## The surface being covered

The binder lies across a patch of Ribonuclease VapC from Chitinophagaceae, built mainly from two helical stretches of the target with a few loop residues alongside. The patch is mixed: leucine, isoleucine and alanine offer greasy ground, while arginine, lysine, glutamate and aspartate put charges around it. A good partner therefore has to fill the greasy parts and answer the charges. All the structures below were modelled and every verdict on binding was computed from them, not measured.

Target sequence: MSGSKFLADTNILLYILDANEAVRPFLEDELYVSEISVIELLGLKGITQKQSAIRQALLDTCTIVYLNEAIRSLAISMKQQKVIKVPDAIIAASALQMGLPLLTADKGFKKIQQLPLLLIEP

Starting binder sequence: MRLSADDLYDMLFALLRLFNEDDEPPRRRRRASPPASESIEALIIAAIAFILVMLASRRRRRRRRRRRRRRRR

Computed backbone of the complex, before any changes:
């Protein structure tokens, strides 16, 4: 029945790595992630080689959405209209540009109009 | 002998929990064991990566079916 596509924020990836049952329904879905989330996940201070290998293996199963002019324009517009930090603006803009719901546990994204949200509670 | 998606999730989460326990640096005294403990950690990592690839393959089969439907239009 699954086959949905979602853009996941960084914390969703961390929940998967923590074996959190809240993300289990989405493991068969196509997961898209912003390149911001790649940087956050692999850029962990003090990351071990073993941690990096597992995180890379997870990311290899995801589709990475790179920043481009369209996403940048959307993120700029969001920052002009809402109190939102740049990483969150890029993540939200990436979901909008790709036409994907955002999978997140962060209720703060509710303030972004036109952004479909799939909220989970870990 | 076929693995369901639920079996794959159970295996993945069990292995991730094992990996997370082995990644606790201050209390790890398993280094006194033979070198097989390093091999076991490598097997856990490889198993996790393998299951992630299997899950991704199931997702790619669904994506290809949807693309073919749209192209037929």
């Amino acid at each position: 029945m699954s086959g949905s596509k979602f853009l996941a924020d960084t914390n969703i990836l961390l929940y998967i790595l923590d074996a959190n049952e809240a993300v289990r329904p989405f493991l068969e879905d196509e997961l898209y992630v912003s390149e911001i989330s790649v940087i956050e996940l692999l850029g962990l201070k003090g990351i071990t080689q073993k941690q990096s290998a597992i995180r890379q293996a997870l990311l290899d199963t995801c589709t990475i959405v790179y920043l481009n002019e369209a996403i940048r324009s959307l993120a700029i517009s969001m920052k002009q209209q809402k109190v939102i930090k740049v990483p969150d603006a890029i993540i939200a803009a990436s979901a909008l540009q790709m036409g994907l719901p955002l999978l997140t546990a962060d209720k703060g994204f509710k303030k972004i109009q036109q952004l479909p949200l799939l909220l989970i509670e870990p | 002998m076929r693995l369901s998606a639920d079996d794959l999730y159970d295996m993945l989460f069990a292995l991730l929990r094992l990996f997370n326990e082995d990644d606790e640096p201050p209390r790890r005294r398993r280094r006194a064991s033979p070198p097989a403990s390093e091999s076991i950690e490598a097997l856990i990592i490889a198993a996790i990566a393998f299951i992630l690839v299997m899950l991704a393959s199931r997702r790619r089969r669904r994506r290809r079916r949807r693309r073919r439907r749209r192209r037929r239009r």

The binder was a 73-residue minibinder with two helices that touched the target. On helix 1, Phe13 sat against the target's Ala19, Asn20, Glu21, Arg24 and Leu27, Leu16 covered Leu17, and Arg17 paired with Glu21. On helix 2, Glu41 paired with the target's Lys50, Leu52 covered Ala57 and Leu58, and Arg63 paired with Glu30. This design was the first baseline.

## Step 1: F13I/R17K/E41Y

The triple mutant F13I/R17K/E41Y came out behind in the prediction, so the baseline stayed. Binder Phe13 had filled a greasy spot between target Ala19 and Leu27, Arg17 had paired with Glu21, and Glu41 had paired with Lys50. The mutant's model was too uncertain to show what replaced these contacts. One likely factor is that tyrosine at 41 carries no charge to offer Lys50, but the three mutations were never separated.

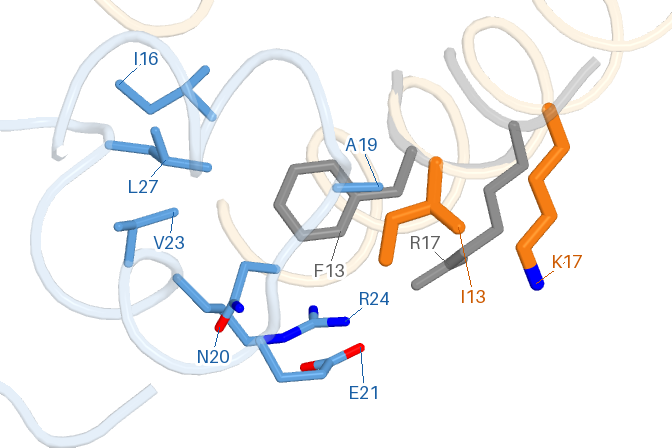
Mutations F13I and R17K near target residues Ala19, Glu21, Arg24 and Leu27, with old side chains gray, new ones orange and the target blue. Throughout, dashed lines are the polar contacts of just the one model drawn; some don't hold up in repeat predictions, and the text doesn't count them.

## Step 2: R17Y/R59Q/R66K

With R17Y/R59Q/R66K, binding was predicted to diminish sharply, and the baseline was kept. Arg17 had bonded to the target's Ala19 backbone and paired with Glu21. Arg59, on helix 2, had hydrogen-bonded to the backbone of Leu27, Asp29 and Thr61, while Arg66 only grazed Gly3. No trustworthy new contacts could be read from the model. Tyrosine's lack of positive charge near Glu21 probably hurt, though Arg59 changed at the same time.

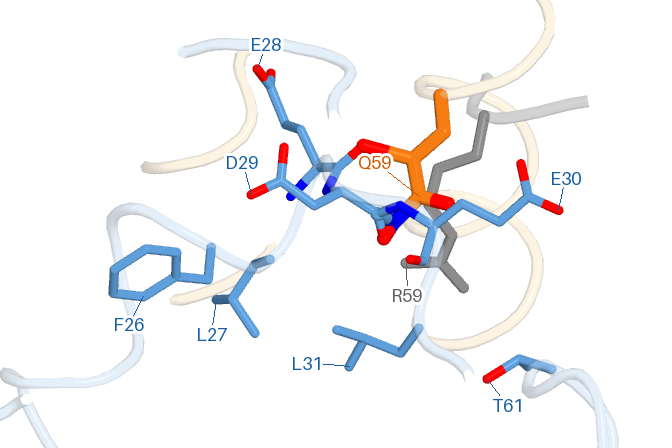
Mutation R59Q beside target residues Leu27, Glu28, Asp29 and Thr61.

## Step 3: D6E/L52I/R58E/R66K

The combination D6E/L52I/R58E/R66K made the modelled interface deteriorate, and none of it was carried forward. Asp6 had lain lightly against target Arg24, Arg58 against Glu28 and Arg66 against Gly3. Leu52 was the more substantial contact, covering Ala57 and Leu58. The mutant's placement was unclear, so its contacts say little. R58E put a negative charge where the target already had Glu28, and repulsion there may have contributed.

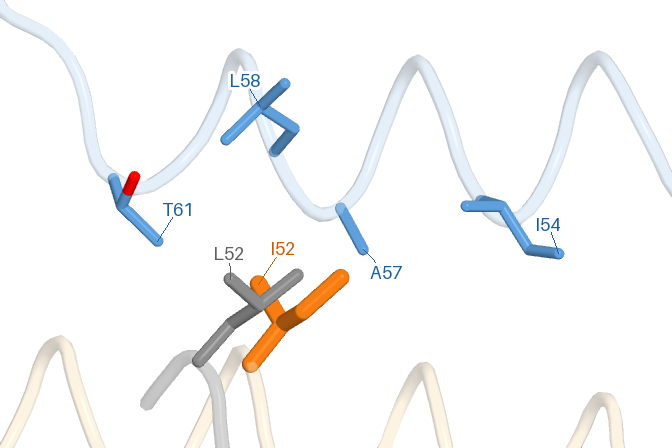
Mutation L52I against target residues Ile54, Ala57, Leu58 and Thr61.

## Step 4: F13Y/I45V/A49Q/A56K

The mutations F13Y/I45V/A49Q/A56K came out ahead in the prediction, and all four entered the baseline. Tyr13 kept much of the phenylalanine's packing and added a hydrogen bond to the target's Asn20 backbone. Val45 moved from Lys50 and Ile54 to Ala53 and Ile54. Gln49 bonded to the backbone of Ala57, and Lys56 bonded to Thr61. The new polar contacts plausibly helped, but the binder also shifted and no mutation was tested alone.

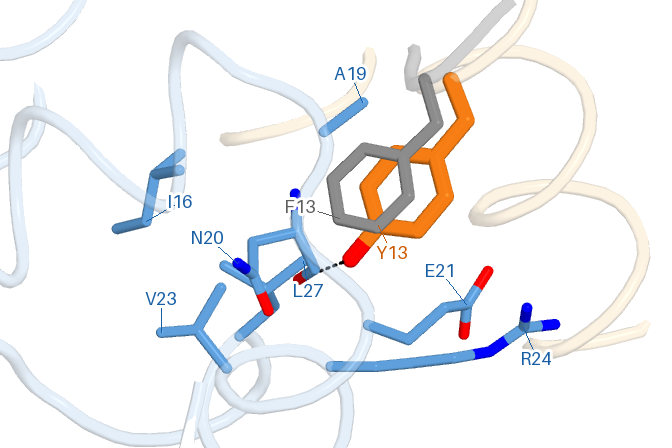
Mutation F13Y among target residues Ala19, Asn20, Glu21, Arg24 and Leu27.

## Step 5: Y9F

The single mutation Y9F was predicted to diminish binding, so Tyr9 stayed. In the baseline, this helix 1 residue packed on the target's Arg24 and Leu27 and hydrogen-bonded to the backbone of Arg24. Phe9 kept the packing but, lacking a hydroxyl, lost the bond. That is a probable reason for the result. Some more distant hydrogen bonds also disappeared, including the one from Gln49 to the Ala57 backbone.

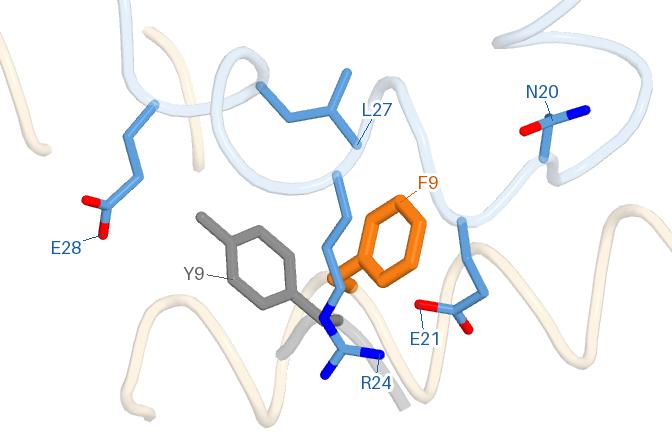
Mutation Y9F near target residues Arg24, Leu27 and Glu28.

## Step 6: Y13P/L16Q/L52I/R59P

Taken together, Y13P/L16Q/L52I/R59P fell far behind in the prediction, and the baseline was unchanged. Tyr13 had combined packing with a bond to the Asn20 backbone, and Leu16 had covered target Leu17 and Ala19. On helix 2, Leu52 had met Leu58 and Thr61, and Arg59 had paired with Asp29. The resulting model was too unsure to interpret. Proline fits poorly inside a helix, and this set placed one in each helix, which likely did much of the harm.

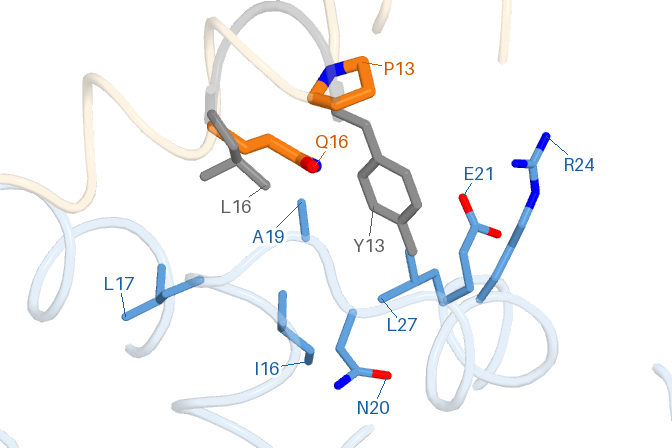
Mutations Y13P and L16Q, with the variant laid onto the earlier design's pose, near target residues Leu17, Ala19, Asn20 and Leu27.

## Step 7: L52A/K56E/R60E

The modelled interface deteriorated with L52A/K56E/R60E, and the baseline held. Leu52 had covered the target's Leu58 and Thr61, whereas the smaller Ala52 only brushed Thr61. Lys56 had hydrogen-bonded to Thr61, but Glu56 made no lasting contact. Arg60 had been marginal near Glu30, and its replacement reached nothing. The loss of greasy side-chain volume at 52 may have mattered, but the binder also shifted, so the blame cannot be divided.

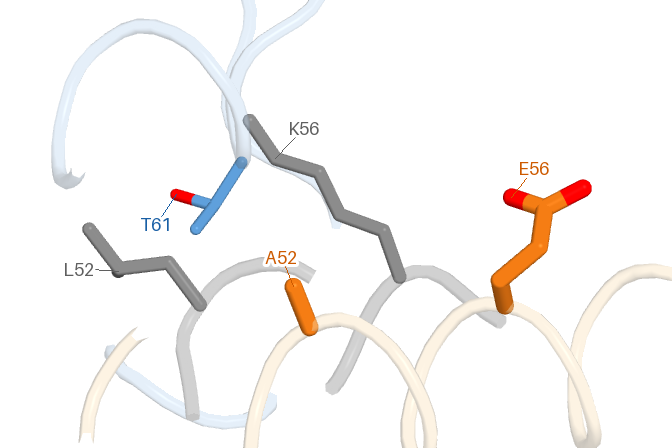
Mutations K56E and L52A near target residue Thr61, with the old binder laid onto the new pose.

## Step 8: N20E/Q49Y/R60K

The set N20E/Q49Y/R60K came out behind in the prediction and was not kept. Binder Asn20, near the end of helix 1, had hydrogen-bonded to the target's Leu17 backbone; Glu20 instead sat near Asp18, another negative charge. Tyr49 gave up the glutamine's bond to the Ala57 backbone but packed on Ala57, Asp60 and Thr61. Lys60 made no steady contact. Repulsion between Glu20 and Asp18 is a reasonable suspect, though Tyr13 also lost contacts.

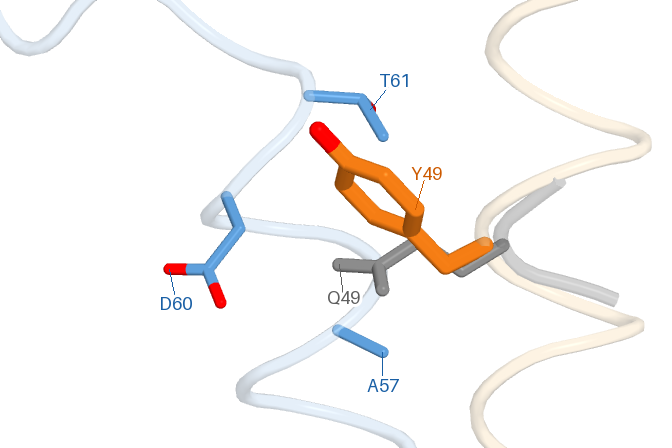
Mutation Q49Y near target residues Ala57, Asp60 and Thr61.

## Step 9: L16S

On its own, L16S was predicted to diminish binding severely, and Leu16 remained in the baseline. The leucine had covered the target's Leu17 and Ala19 from helix 1. Serine, small and polar, only skimmed Leu17 and Asp18. The binder shifted, and Tyr13 lost its bond to the Asn20 backbone, while Tyr9 gained contacts at Ala19. The new contacts did not make up for the change, and the lost greasy cover is the likeliest explanation.

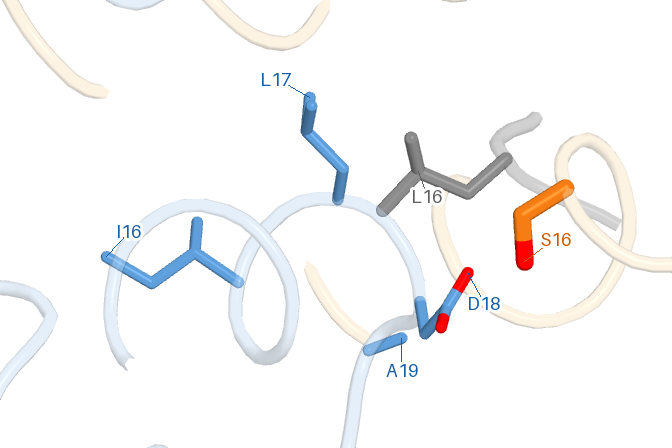
Mutation L16S near target residues Ile16, Leu17, Asp18 and Ala19.

## Step 10: D6E

The lone mutation D6E improved the modelled interface, and Glu6 joined the baseline. Both side chains are negative, and both formed a salt bridge with the target's Arg24, so that contact does not itself explain the gain. Around it the binder shifted: Tyr9 regained its packing on Glu28 and a bond to that residue's backbone, while Leu16 lost packing on Ala19. Glutamate's extra length may have allowed a better fit, but this is uncertain.

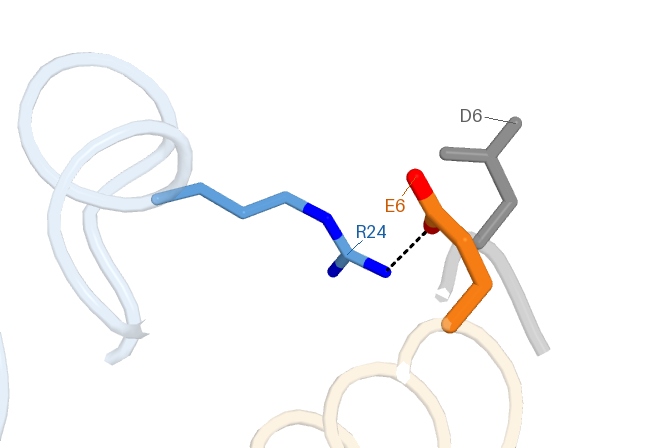
Mutation D6E beside target residue Arg24.

## Step 11: Y9T/R27K/R59L

The mutations Y9T/R27K/R59L were predicted to boost binding, and all three were carried forward. The contacts do not readily say why. Thr9 kept packing on Leu27 but lost the tyrosine's hydrogen bonds to the backbone of Leu27 and Glu28. Leu59 replaced an arginine bonded to the backbone of Leu27 and Thr61, and made only light contacts. Residue 27, in the binder's loop, touched nothing before or after. Elsewhere, Ala5 met Glu28 and Tyr13 bonded to the Arg24 backbone.

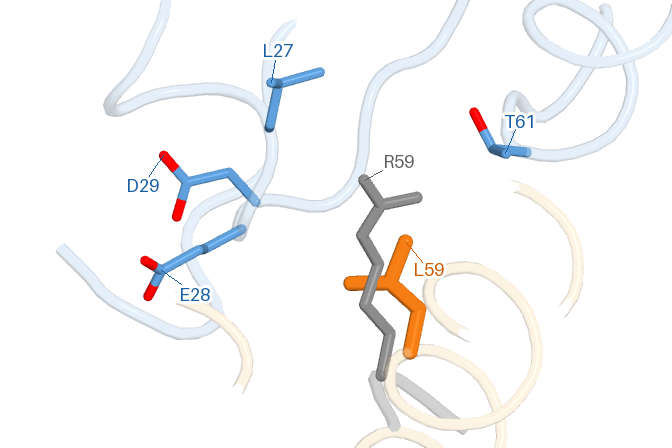
Mutation R59L near target residues Leu27, Glu28, Asp29 and Thr61.

## Step 12: R30G/E38L/R62K

The trio R30G/E38L/R62K came out behind in the prediction, leaving the baseline as it was. Residue 30, in the loop, had no steady contact in either version. Glu38 had brushed the target's Lys50, while Leu38 only brushed Gln49. Arg62 had bonded to the Glu28 backbone, and Lys62 lost that contact as the binder shifted. Removing a negative charge near Lys50 may have cost something, but the mutations cannot be told apart here.

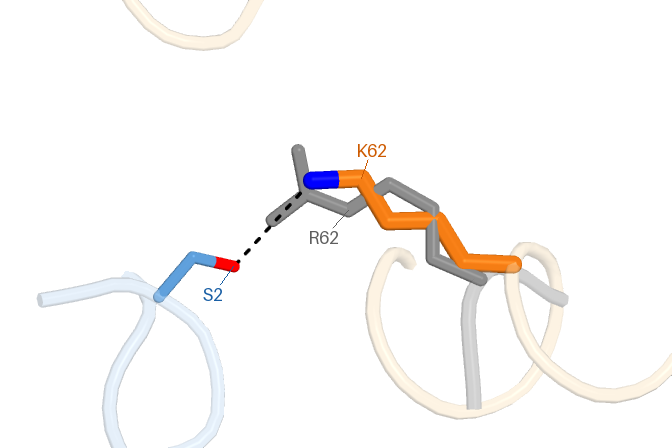
Mutation R62K near target residue Ser2, with the old binder laid onto the new pose.

## Step 13: E6I/E41R/A42W/L52Q

The group E6I/E41R/A42W/L52Q was predicted to diminish binding by a wide margin, and the baseline was retained. By now Glu6 only grazed target Glu28. Glu41 still paired with Lys50, Ala42 lay lightly beside that lysine, and Leu52 covered Ala57, Leu58 and Thr61. The mutant offered no dependable view of its own contacts. Arg41 would have set a positive charge against Lys50, a probable source of trouble among several.

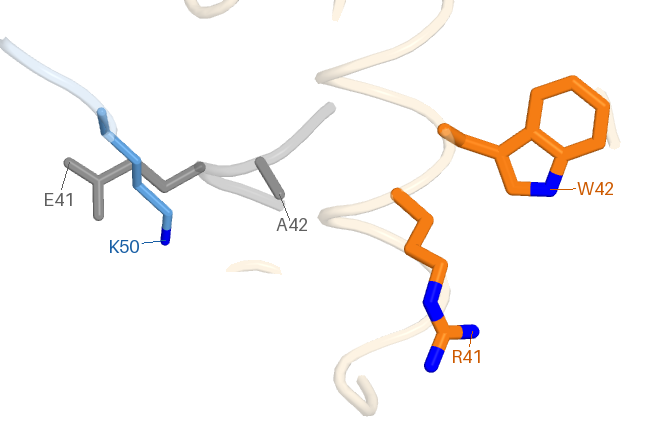
Mutations E41R and A42W near target residue Lys50, with the variant laid onto the earlier design's pose.

## Step 14: A5G/R58W/R71P

The modelled interface improved with A5G/R58W/R71P, and these three mutations entered the baseline. Gly5 made a lighter contact with the target's Glu28 than alanine had. Trp58, on helix 2, packed on Glu28, where the arginine had made no steady contact. Residue 71, in the tail, touched nothing before or after. Leu55 also gained packing on Leu27. Tryptophan's large aromatic surface may have helped, though it was not tested alone.

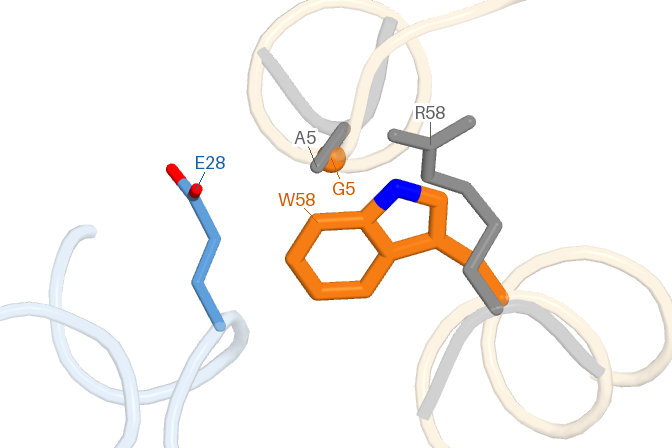
Mutations A5G and R58W near target residue Glu28.

## Step 15: R62K

The single mutation R62K left predicted binding about level, so the baseline kept Arg62. Both side chains packed on the target's Ser2 and hydrogen-bonded to the backbone of Glu28. Arg66 gained a contact with Gly3, without a clear predicted benefit. The even result is consistent with lysine preserving both the positive charge and the bond.

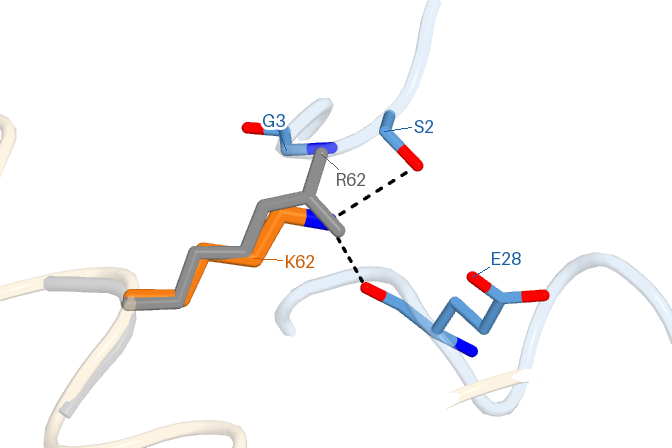
Mutation R62K near target residues Ser2, Gly3 and Glu28.

## Step 16: L16F/D23I/R63Y

The mutations L16F/D23I/R63Y fell far behind in the prediction, and none was adopted. Leu16 had rested lightly among the target's Ile16, Leu17, Ala19 and Ile54, and Asp23 had grazed Gln51. Arg63 had been the firmer contact, with a salt bridge to Glu30. The mutant could not be placed reliably. Tyrosine cannot replace that charge pairing, which may account for part of the loss, but the bulkier Phe16 could also have contributed.

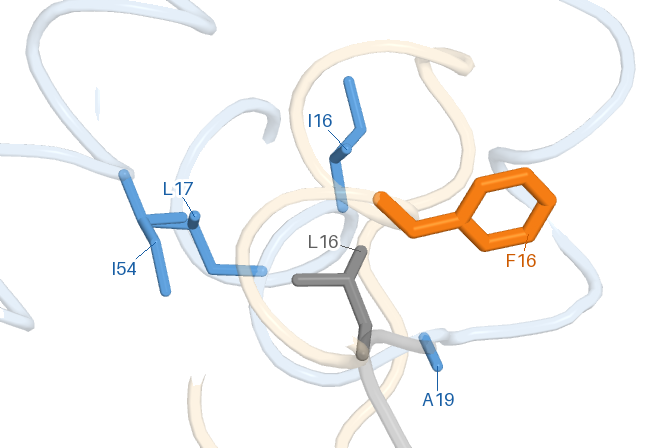
Mutation L16F near target residues Ile16, Leu17, Ala19 and Ile54, with the variant laid onto the earlier design's pose.

## Step 17: L16I/D23E/R62K

For L16I/D23E/R62K, the prediction was essentially unchanged, and the baseline stayed put. Ile16 packed on the target's Leu17 and Ala19. Glu23 made the same slight contact with Gln51 as aspartate had. Lys62 kept its bond to the Glu28 backbone but lost its packing on Ser2, where Arg66 now made contact. Each swap kept the broad character of its side chain, which fits the flat result.

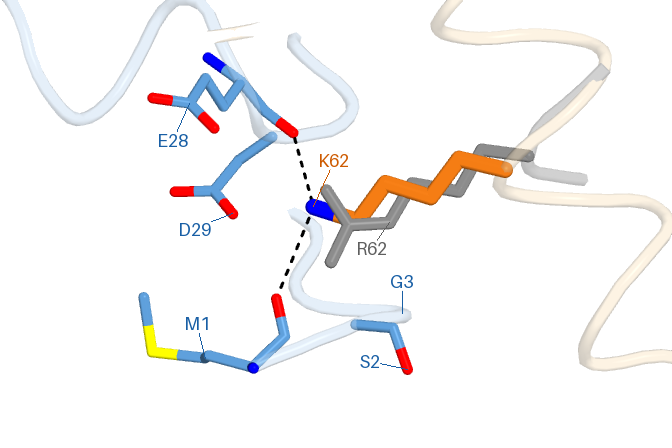
Mutation R62K near target residues Ser2, Gly3, Glu28 and Asp29.

## Step 18: E6D/Y13L/Q49E/L59V

The four mutations E6D/Y13L/Q49E/L59V came out behind in the prediction and were left out of the baseline. Leu13 still packed on the target's Ala19, Arg24 and Leu27, but lost the tyrosine's bond to the Asn20 backbone. Asp6 sat near Glu28, a like charge, though its own backbone bonded to that residue. Glu49 and Val59 largely repeated the earlier contacts. Leucine's inability to form the tyrosine's hydrogen bond is one plausible reason.

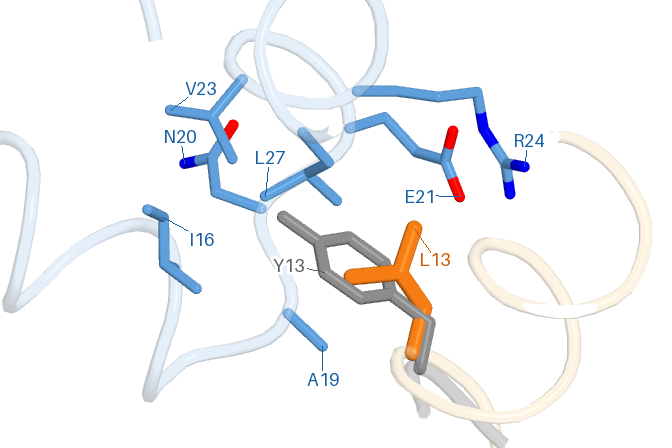
Mutation Y13L near target residues Ala19, Asn20, Arg24 and Leu27.

## Step 19: L16I/L18A/A42D

The set L16I/L18A/A42D was predicted to bind about as well as the baseline, which therefore remained. Ile16 again packed on the target's Leu17 and Ala19. Residue 18 had no steady contact before or after. Asp42 formed a salt bridge with Lys50, where alanine had only brushed it. That added pairing brought no overall predicted gain, perhaps because Glu41 already answered the same lysine.

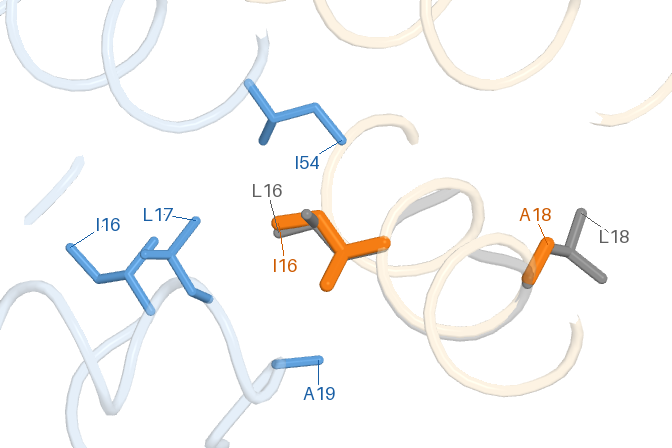
Mutations L16I and L18A near target residues Ile16, Leu17, Ala19 and Ile54.

## The design that remained

The baseline from step 14 was the overall best, and its predicted binding was far better than the starting design's. It carried A5G/D6E/Y9T/F13Y/R27K/I45V/A49Q/A56K/R58W/R59L/R71P.

Final binder sequence: MRLSGEDLTDMLYALLRLFNEDDEPPKRRRRASPPASESIEALIVAAIQFILVMLKSWLRRRRRRRRRRRPRR

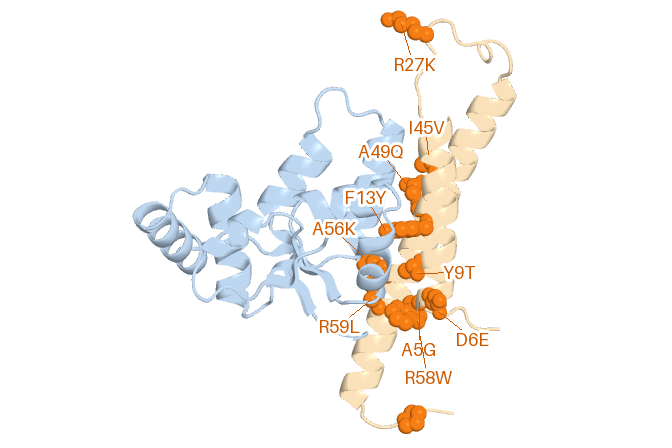
The whole final complex, with the target pale blue, the binder pale orange and the side chains that differ from the start shown as orange spheres.

## What this target wants from a binder

The predictions favored a greasy core with charges matched around it. Position 16 gave the clearest lesson: serine alone was sharply worse, while isoleucine appeared only in sets that broke even. An aliphatic side chain suited the area around Leu17 and Ala19. At 13, tyrosine combined packing with a bond to the Asn20 backbone; isoleucine, proline and leucine all appeared in losing sets, though never alone. Leu52 is also worth keeping against Ala57 and Leu58, since every set that replaced it lost.

For charge, the models favored Glu41 facing Lys50, Arg17 facing Glu21 and Arg63 facing Glu30. Sets that removed these residues did worse, but none isolated them. Position 62 accepted either arginine or lysine when tested alone. Glu6 beat aspartate in a direct test, yet its pairing with Arg24 was absent from the final model, so its role remains unsettled.

Other positions depended on their surroundings. Losing the Tyr9 hydroxyl hurt in one background, yet Thr9 belonged to a later winning set. Leu59 and Trp58 also arrived in winning sets, so their separate value is unknown. The predictions advise against polar replacements at 16, prolines within the helices, and charges that face their own kind on the target.